User: The target is a phosphohydrolase from Cryobacterium.

Target sequence: MTVTTADAYVARAKAIATTAHEGQFDKLGAAYIDHPRRVAERLNDPLEQATAWLHDVLEDSDFTRHDLLEAGIPGGVVAAVSVLTRTDAVSDADYYAGIRANPIALAVKRADIADNLEPWRVEQLDVSVQERLAAKYAAALEALS

Starting minibinder sequence: SKPARVRELERELAKGPSAETAVKLLNEILKLVLALRKIAKQNGDKASEAGYSEAIAEVIIPFGANVIIYEAQQ

A model of the two together, with the target as the first chain:
């Protein structure tokens, strides 16, 4: 089996994400790392897969964009992760406009929403939470179109 | 300089543990080094902060990725 450049940076993305999300849990109490893993599994392009692994890393950990670049994560992946990371400096409208303009970020955001809306996950939540999530993600999908 | 716990974990990885064990150990090393970098930054110790950043990006993450790739080939 031959190791490709894509195999290498996807493995680096997975290693980073595994550490970043250590000890973090989703709303159902499952290990948070399972979410980026499932998002990556929905995608076939290696740049999209690496972005999926990393998509919450800048928001949820002490890893920096510099850490990612120096670890050999492609610049296009780091840019897509940055676009997917909410900050106080970027309005909601500009956040979604940035995602629409970045094909990697767009593919990952759609896969992210799809995972958050999986019936096996959503059905375990209180009805009021289910309704809030449905409205949130319906608005998000409209903003991405 | 690395703490004794980080060096112990690196030595265990050098022995060639199972892929699951190797990933767990690398995860512990990386978490400890991230914490040490944060402390160095809080203390204004720029030399240590830079050294930890270099170790994260150029040694620990690439080594962890190689373990993941090795496991996929087995």
């Amino acid at each position: 089996m031959t190791v490709t450049t894509a195999d290498a940076y996807v493995a680096r993305a997975k290693a980073i994400a595994t550490t970043a999300h250590e000890g973090q849990f989703d709303k159902l109490g499952a290990a948070y790392i399972d979410h980026p893993r499932r998002v990556a599994e929905r995608l076939n392009d290696p740049l999209e897969q690496a972005t999926a692994w990393l998509h919450d890393v800048l928001e949820d950990s002490d890893f920096t964009r510099h850490d990612l670049l120096e670890a050999g994560i492609p610049g296009g992946v780091v840019a897509a992760v940055s676009v997917l990371t909410r900050t106080d400096a970027v309005s909601d409208a500009d956040y979604y406009a940035g995602i629409r303009a970045n094909p990697i970020a767009l593919a990952v955001k759609r896969a992210d929403i799809a995972d958050n809306l999986e019936p096996w996950r959503v059905e375990q939540l209180d009805v009021s939470v289910q309704e809030r999530l449905a409205a949130k993600y319906a608005a998000a999908l409209e903003a991405l179109s | 300089s690395k703490p004794a716990r980080v060096r112990e974990l690196e030595r265990e990885l050098a022995k060639g543990p199972s892929a699951e064990t190797a990933v767990k150990l690398l995860n512990e090393i990386l978490k400890l080094v991230l914490a040490l970098r944060k402390i160095a930054k809080q203390n204004g110790d720029k030399a240590s902060e830079a050294g930890y950043s270099e170790a994260i990006a150029e040694v620990i993450i690439p080594f962890g990725a190689n373990v993941i790739i090795y496991e996929a080939q087995q």

All structures and binding outcomes here are computed predictions, with no experimental support.

What does the binder replacement I39E do?

Reply: Predicted affinity rises sharply, and this mutant becomes the baseline. Position 39 lies on binder helix 2, and neither isoleucine nor glutamate makes steady contact with the target, so the contacts do not explain the gain.

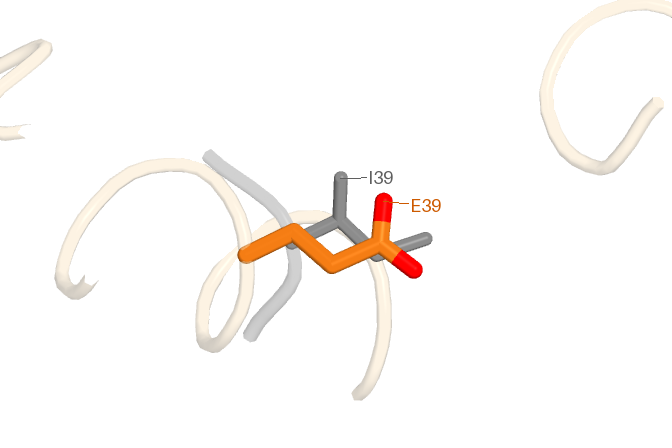
Close-up of I39E, with the old side chain gray and the new one orange; target residues, otherwise blue, are too distant to be drawn. Only one of the repeated predictions is pictured each time, with dashes for its possible hydrogen bonds; the discussion ignores those that don't recur across predictions.

User: With Glu39 in place, how does I56N on helix 3 fare?

Reply: It is a far poorer predicted binder, so Ile56 stays. The isoleucine only grazes target Phe63, yet with asparagine the binder can no longer be placed on the target with confidence. Asparagine is polar and less suited to a helix, so it may unsettle the binder's own packing.

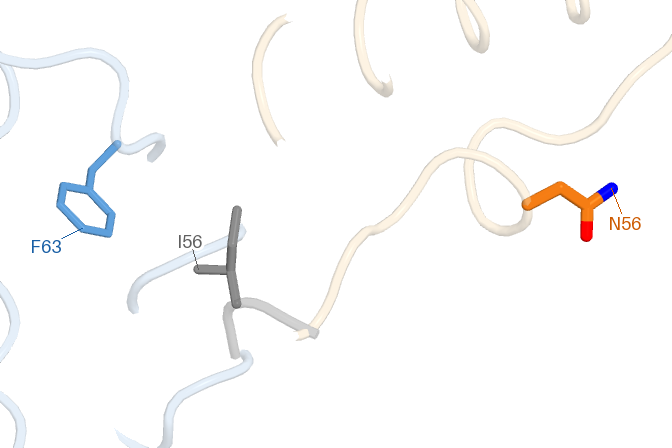
I56N laid onto the baseline's pose, with target Phe63.

User: What about V23L on helix 2?

Reply: This mutant scores far above the baseline, and Leu23 is carried forward with Glu39. Neither valine nor leucine keeps contact with the target. Leucine generally favors helices more than valine does and might steady the fold, but the interface itself offers no explanation.

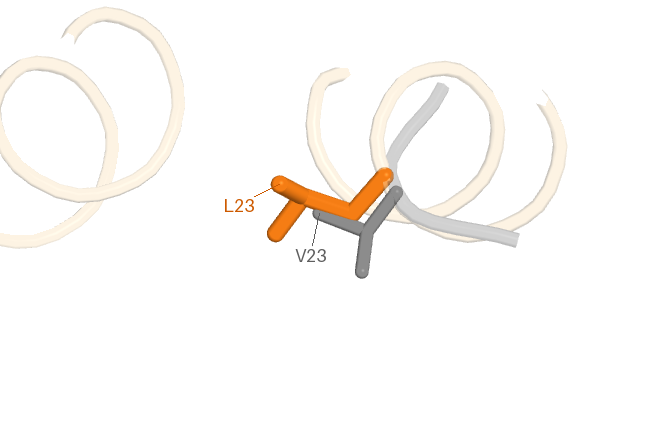
V23L, with no target residue near enough to show.

User: How does L30Q, further along that helix, compare?

Reply: Predicted affinity falls steeply, and Leu30 is retained. Leucine rests against target Thr19 and Phe63, and glutamine reaches the same residues. Contacts even appear elsewhere, including binder Asn27 with target Thr18 and binder Ile56 with target Phe63. The likely cost is burying a polar amide on a patch better suited to hydrocarbon.

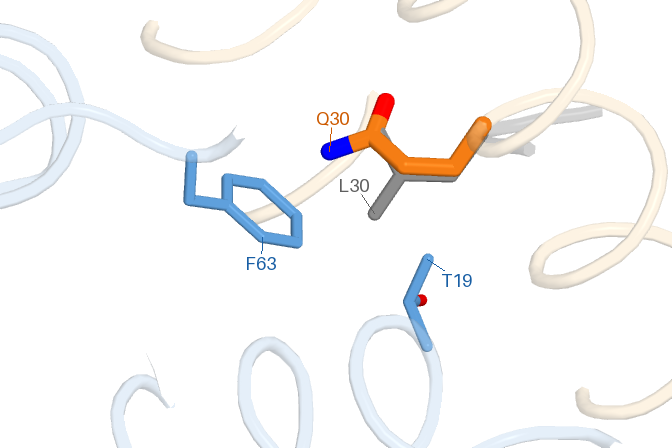
L30Q beside target Thr19 and Phe63.

User: And the same replacement one turn later, L34Q?

Reply: It comes out far behind in the prediction, leaving the baseline unchanged. Both leucine and glutamine lie against target Phe63, but the aromatic ring probably prefers a nonpolar neighbor. Binder Lys38 also loses its salt bridge to target Asp62, while binder Lys31 picks up contact with target Thr19.

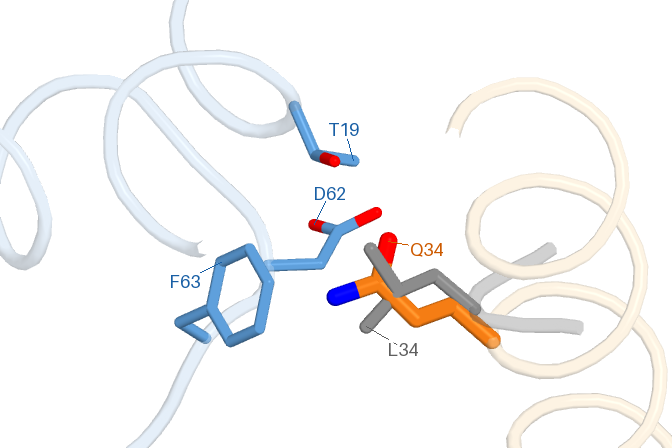
L34Q with target Thr19, Asp62 and Phe63.

User: What happens with I69V, near the end of helix 3?

Reply: Predicted affinity decreases greatly, so the baseline keeps Ile69. Isoleucine spans target Val3 and Ala11, whereas valine, a carbon shorter, touches only Val3. Both are hydrophobic and branched near the backbone, which suggests that the difference is one of reach.

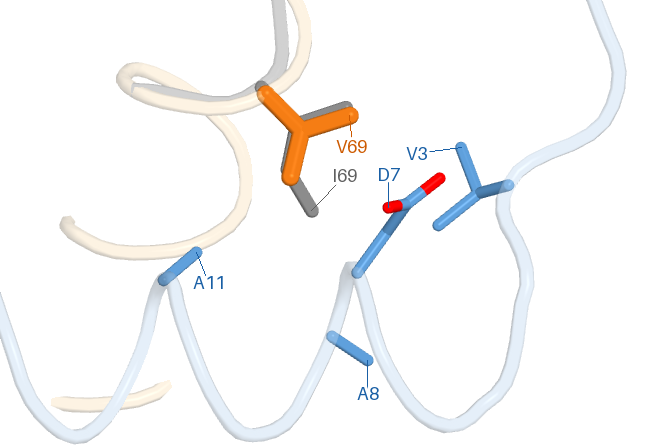
I69V near target Val3, Asp7, Ala8 and Ala11.

User: R37K exchanges one positive residue for another on helix 2. What is the result?

Reply: The mutant scores far below the baseline and is set aside. Arg37 forms a salt bridge with target Asp67 and a hydrogen bond to the backbone of target Asp62. Lysine pairs with target Asp67 and Glu70 but gives up the backbone bond, and binder Ala57 loses touch with target Ala71. Arginine's broad guanidinium group seems to supply a bonding geometry that charge alone cannot.

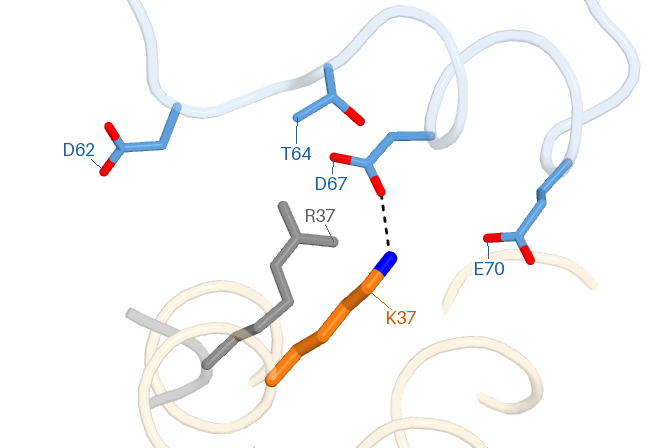
R37K among target Asp62, Thr64, Asp67 and Glu70.

User: What does reversing a charge on helix 3 with E58K do?

Reply: Predicted affinity increases, and Lys58 joins Glu39 and Leu23 in the baseline. Binder Glu58 sits close to target Glu70, putting negative charges side by side. Lysine instead forms a salt bridge with that glutamate and a hydrogen bond to its backbone. Turning repulsion into attraction is the likely source of the gain.

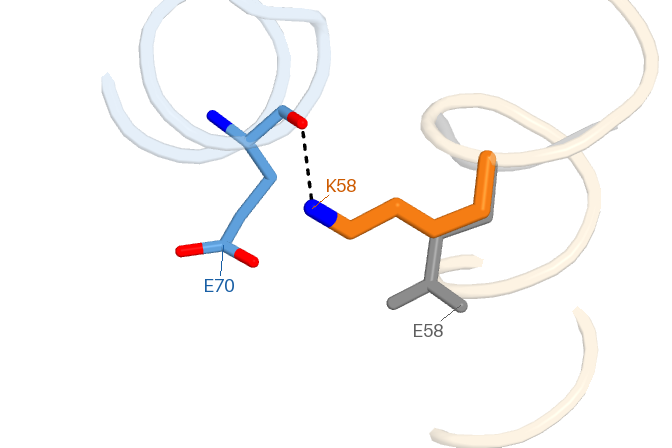
E58K next to target Glu70.

User: How does I69L do against this new baseline?

Reply: It scores about level, and Ile69 remains. Leucine preserves the contacts with target Val3 and Ala11 and also reaches target Asp7, while binder Asn27 gains a hydrogen bond to the backbone of target Thr19. Taken with the valine mutant, this suggests that spanning the patch matters more in this pose than where the side chain branches.

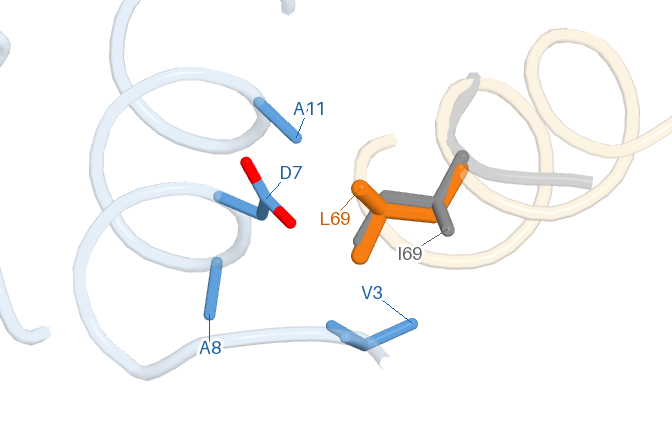
I69L with target Val3, Asp7, Ala8 and Ala11.

User: And the opposite exchange on helix 2, L34I?

Reply: This is a poorer predicted binder, so Leu34 stays. Isoleucine still meets target Phe63, and the loss is smaller than with glutamine. Nonpolar character probably supplies part of what is needed, with leucine's shape or stronger helix preference supplying the rest.

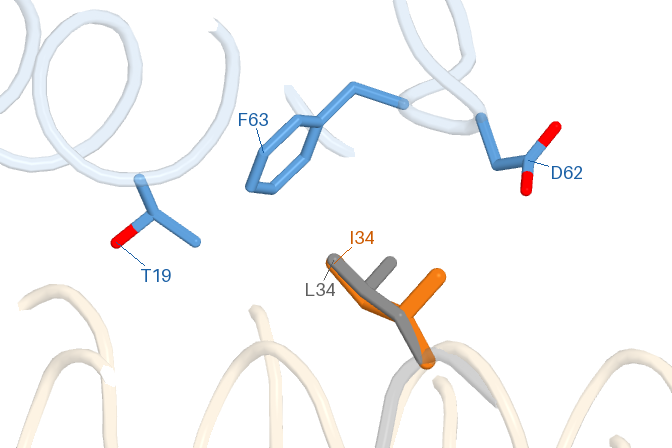
L34I alongside target Thr19, Asp62 and Phe63.

User: What comes of A65L on helix 3?

Reply: Predicted affinity falls by a wide margin, and the replacement is dropped. Ala65 tucks against target Ala11 and Arg12, whereas the leucine mutant has no reliable bound arrangement. The helices may approach too closely here to admit a bulky side chain, although a specific clash cannot be read from so uncertain a model.

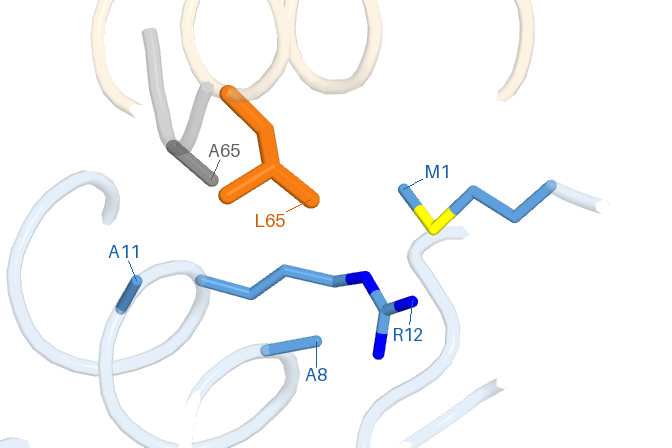
A65L with target Met1, Ala8, Ala11 and Arg12.

User: How about N27K on helix 2?

Reply: Predicted affinity is essentially unchanged, and the baseline keeps Asn27. Asparagine hydrogen-bonds to target Thr19 and Glu22. Lysine lies along both and forms a salt bridge with the glutamate, so one kind of polar interaction appears to be traded for another of similar worth.

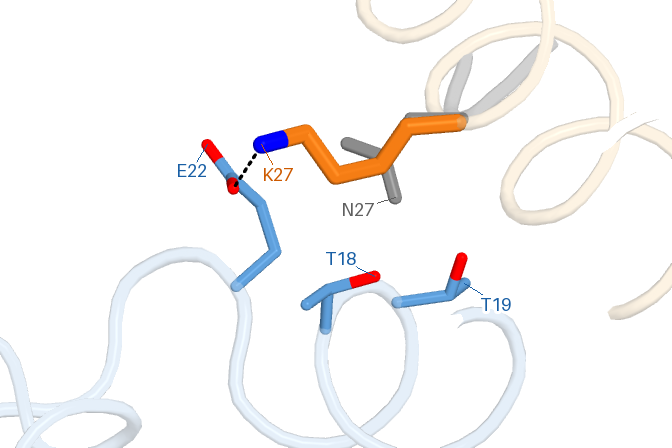
N27K near target Thr18, Thr19 and Glu22.

User: Returning to position 37, what does R37E give?

Reply: It gives a much poorer predicted binder, and Arg37 is kept. Glutamate loses both the salt bridge to target Asp67 and the bond to the backbone of target Asp62, and it brings a negative charge close to Asp67. The bridge between binder Lys58 and target Glu70 disappears too. Since lysine also fares badly, this acidic site appears to favor arginine specifically.

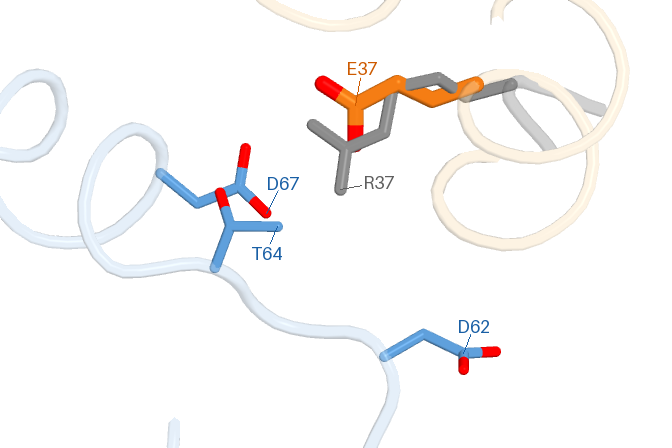
R37E with target Asp62, Thr64 and Asp67.

User: Where does L30V land?

Reply: It scores below the baseline and is not carried forward. Valine touches target Thr19 and Phe63 just as leucine does, but nearby packing adjusts: binder Leu34 reaches target Asp62, and binder Ile61 trades target Ala71 for target Phe63. The shorter side chain may fill the space less well, though it costs less than polar glutamine does.

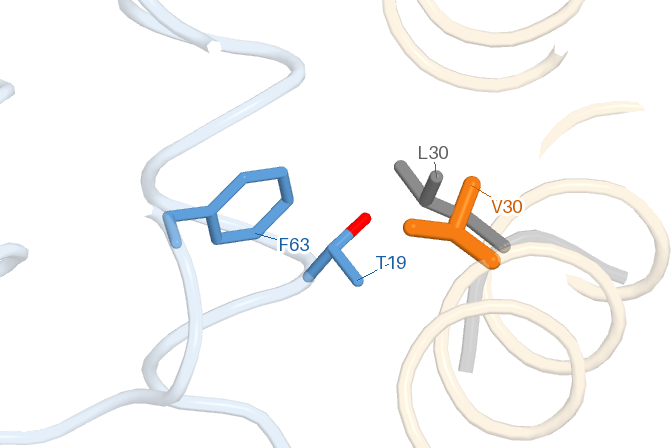
L30V against target Thr19 and Phe63.

User: What is the effect of P62T, within helix 3?

Reply: The mutant comes out ahead in the prediction, and Thr62 enters the baseline. Pro62 leans on target Arg12, while threonine has no lasting target contact, and the binder shifts its pose. Binder Lys31 gains a salt bridge to target Glu22, and binder Ile56 settles against target Phe63 and Asp67. In exchange, binder Ala57 leaves target Ala71, and binder Lys58 loses its bonds to target Glu70. Proline interrupts backbone hydrogen bonding in a helix, so removing it plausibly lets helix 3 sit better overall.

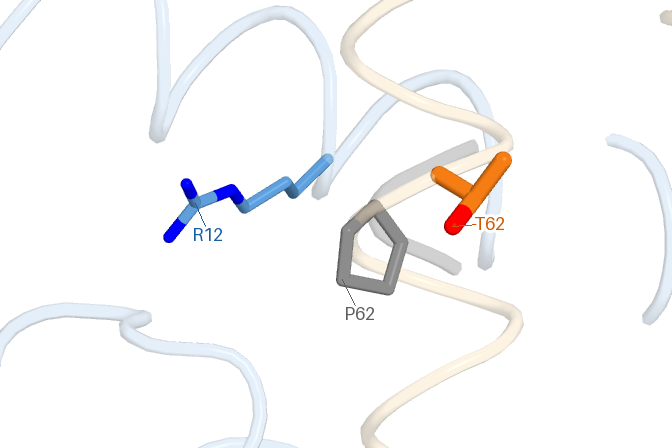
P62T with target Arg12.

User: With Thr62 included, how does A57H on the same helix perform?

Reply: It comes out roughly even in the prediction, so Ala57 stays. Alanine contacts target Glu70. Histidine keeps that contact and adds packing and a hydrogen bond with target Asp67, but neighboring binder Ile56 comes away from target Phe63 and Asp67. The gains and losses may simply cancel.

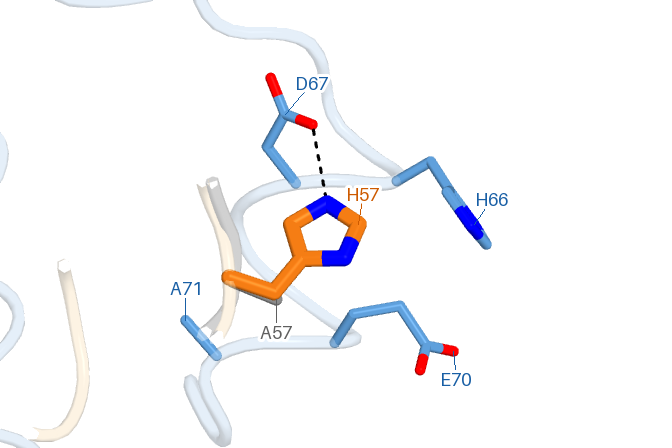
A57H among target His66, Asp67, Glu70 and Ala71.

User: What about an aromatic replacement, L30F?

Reply: Predicted affinity decreases, and Leu30 again remains. Phenylalanine contacts the same target residues, Thr19 and Phe63, but binder Ile60 loses target Phe63, and the binder's own Phe63 loses target Thr18. The larger ring may crowd helix 3 away from the surface. Next to glutamine, valine and phenylalanine, leucine seems the best match in both size and polarity.

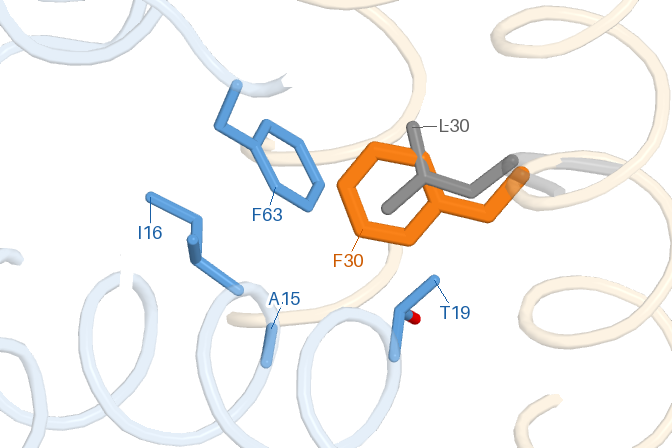
L30F with target Ala15, Ile16, Thr19 and Phe63.

User: How does Q42E on helix 2 compare?

Reply: It is about as good a predicted binder as the baseline, which keeps Gln42. Neither side chain engages the target consistently, so the added charge apparently has little to act on.

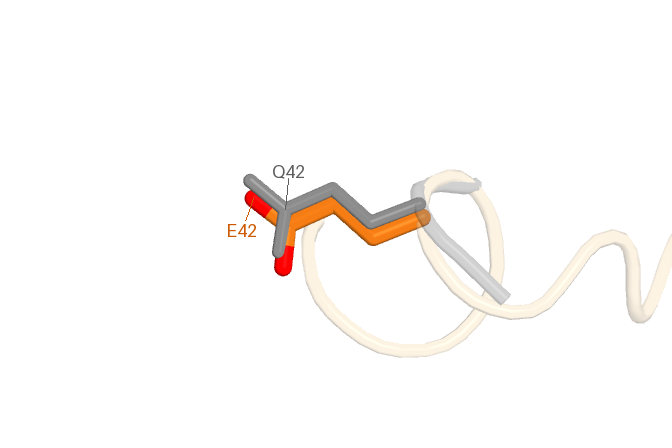
Q42E, with no target residue close enough to appear.

User: And I60L on helix 3?

Reply: It scores far below the baseline, so Ile60 is retained. Isoleucine nestles among target Arg12, Ile16, Phe63 and Ala71. Leucine loses Arg12, and other contacts go with it: binder Ile56, Ile61 and Phe63 part from target Phe63, Ala71 and Thr18, respectively. As the side chains are equal in size, isoleucine's branching probably sets how this stretch of helix is seated.

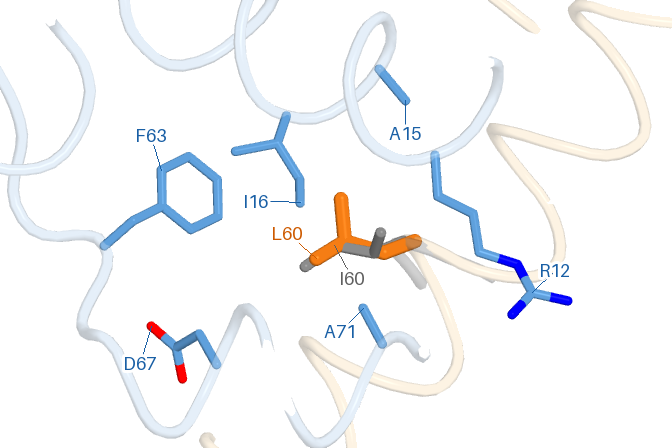
I60L surrounded by target Arg12, Ala15, Ile16, Phe63, Asp67 and Ala71.

User: Which design is best overall?

Reply: The mutant V23L+I39E+E58K+P62T leads. It is a far better predicted binder than the start, and its interface is modelled with confidence.

Its sequence is: SKPARVRELERELAKGPSAETALKLLNEILKLVLALRKEAKQNGDKASEAGYSEAIAKVIITFGANVIIYEAQQ

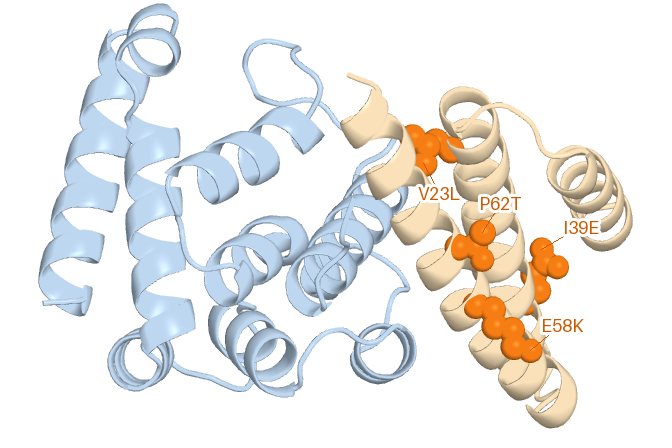
The whole final complex, with the target pale blue, the binder pale orange and the side chains of V23L+I39E+E58K+P62T as orange spheres.

User: What does this target want from a binder?

Reply: The predictions favor a closely fitted aliphatic center around target Phe63, made by binder Leu30, Leu34, Ile56 and Ile60. Binder Ile61 extends it over target Arg12 and Ala71, and binder Phe63 covers target Ala15 and Thr18.

Around that center, they favor complementary polar groups, especially arginine at binder position 37, facing target Asp67 and the backbone of target Asp62. Binder Lys31, Lys38 and Glu71 pair with target Glu22, Asp62 and Lys14, respectively, and binder position 27 accepts asparagine or lysine. Lysine is preferred to glutamate at binder position 58 in the earlier pose, although its salt bridge is absent from the final one.

That earlier pose also favors a small residue at binder position 65 and isoleucine or leucine at 69. In the final model, binder Val67 and Ile68 cover target Ala11 instead, so those preferences may depend on the pose. Binder Leu23, Glu39 and Thr62 are favored without steady target contact, perhaps through effects on the fold.

The predictions argue against polar amides at binder positions 30, 34 and 56, negative charge facing target Asp67 or Glu70, and proline at binder position 62. They also discourage seemingly conservative replacements at binder positions 30, 34, 37 and 60, where side-chain shape appears to matter along with chemistry.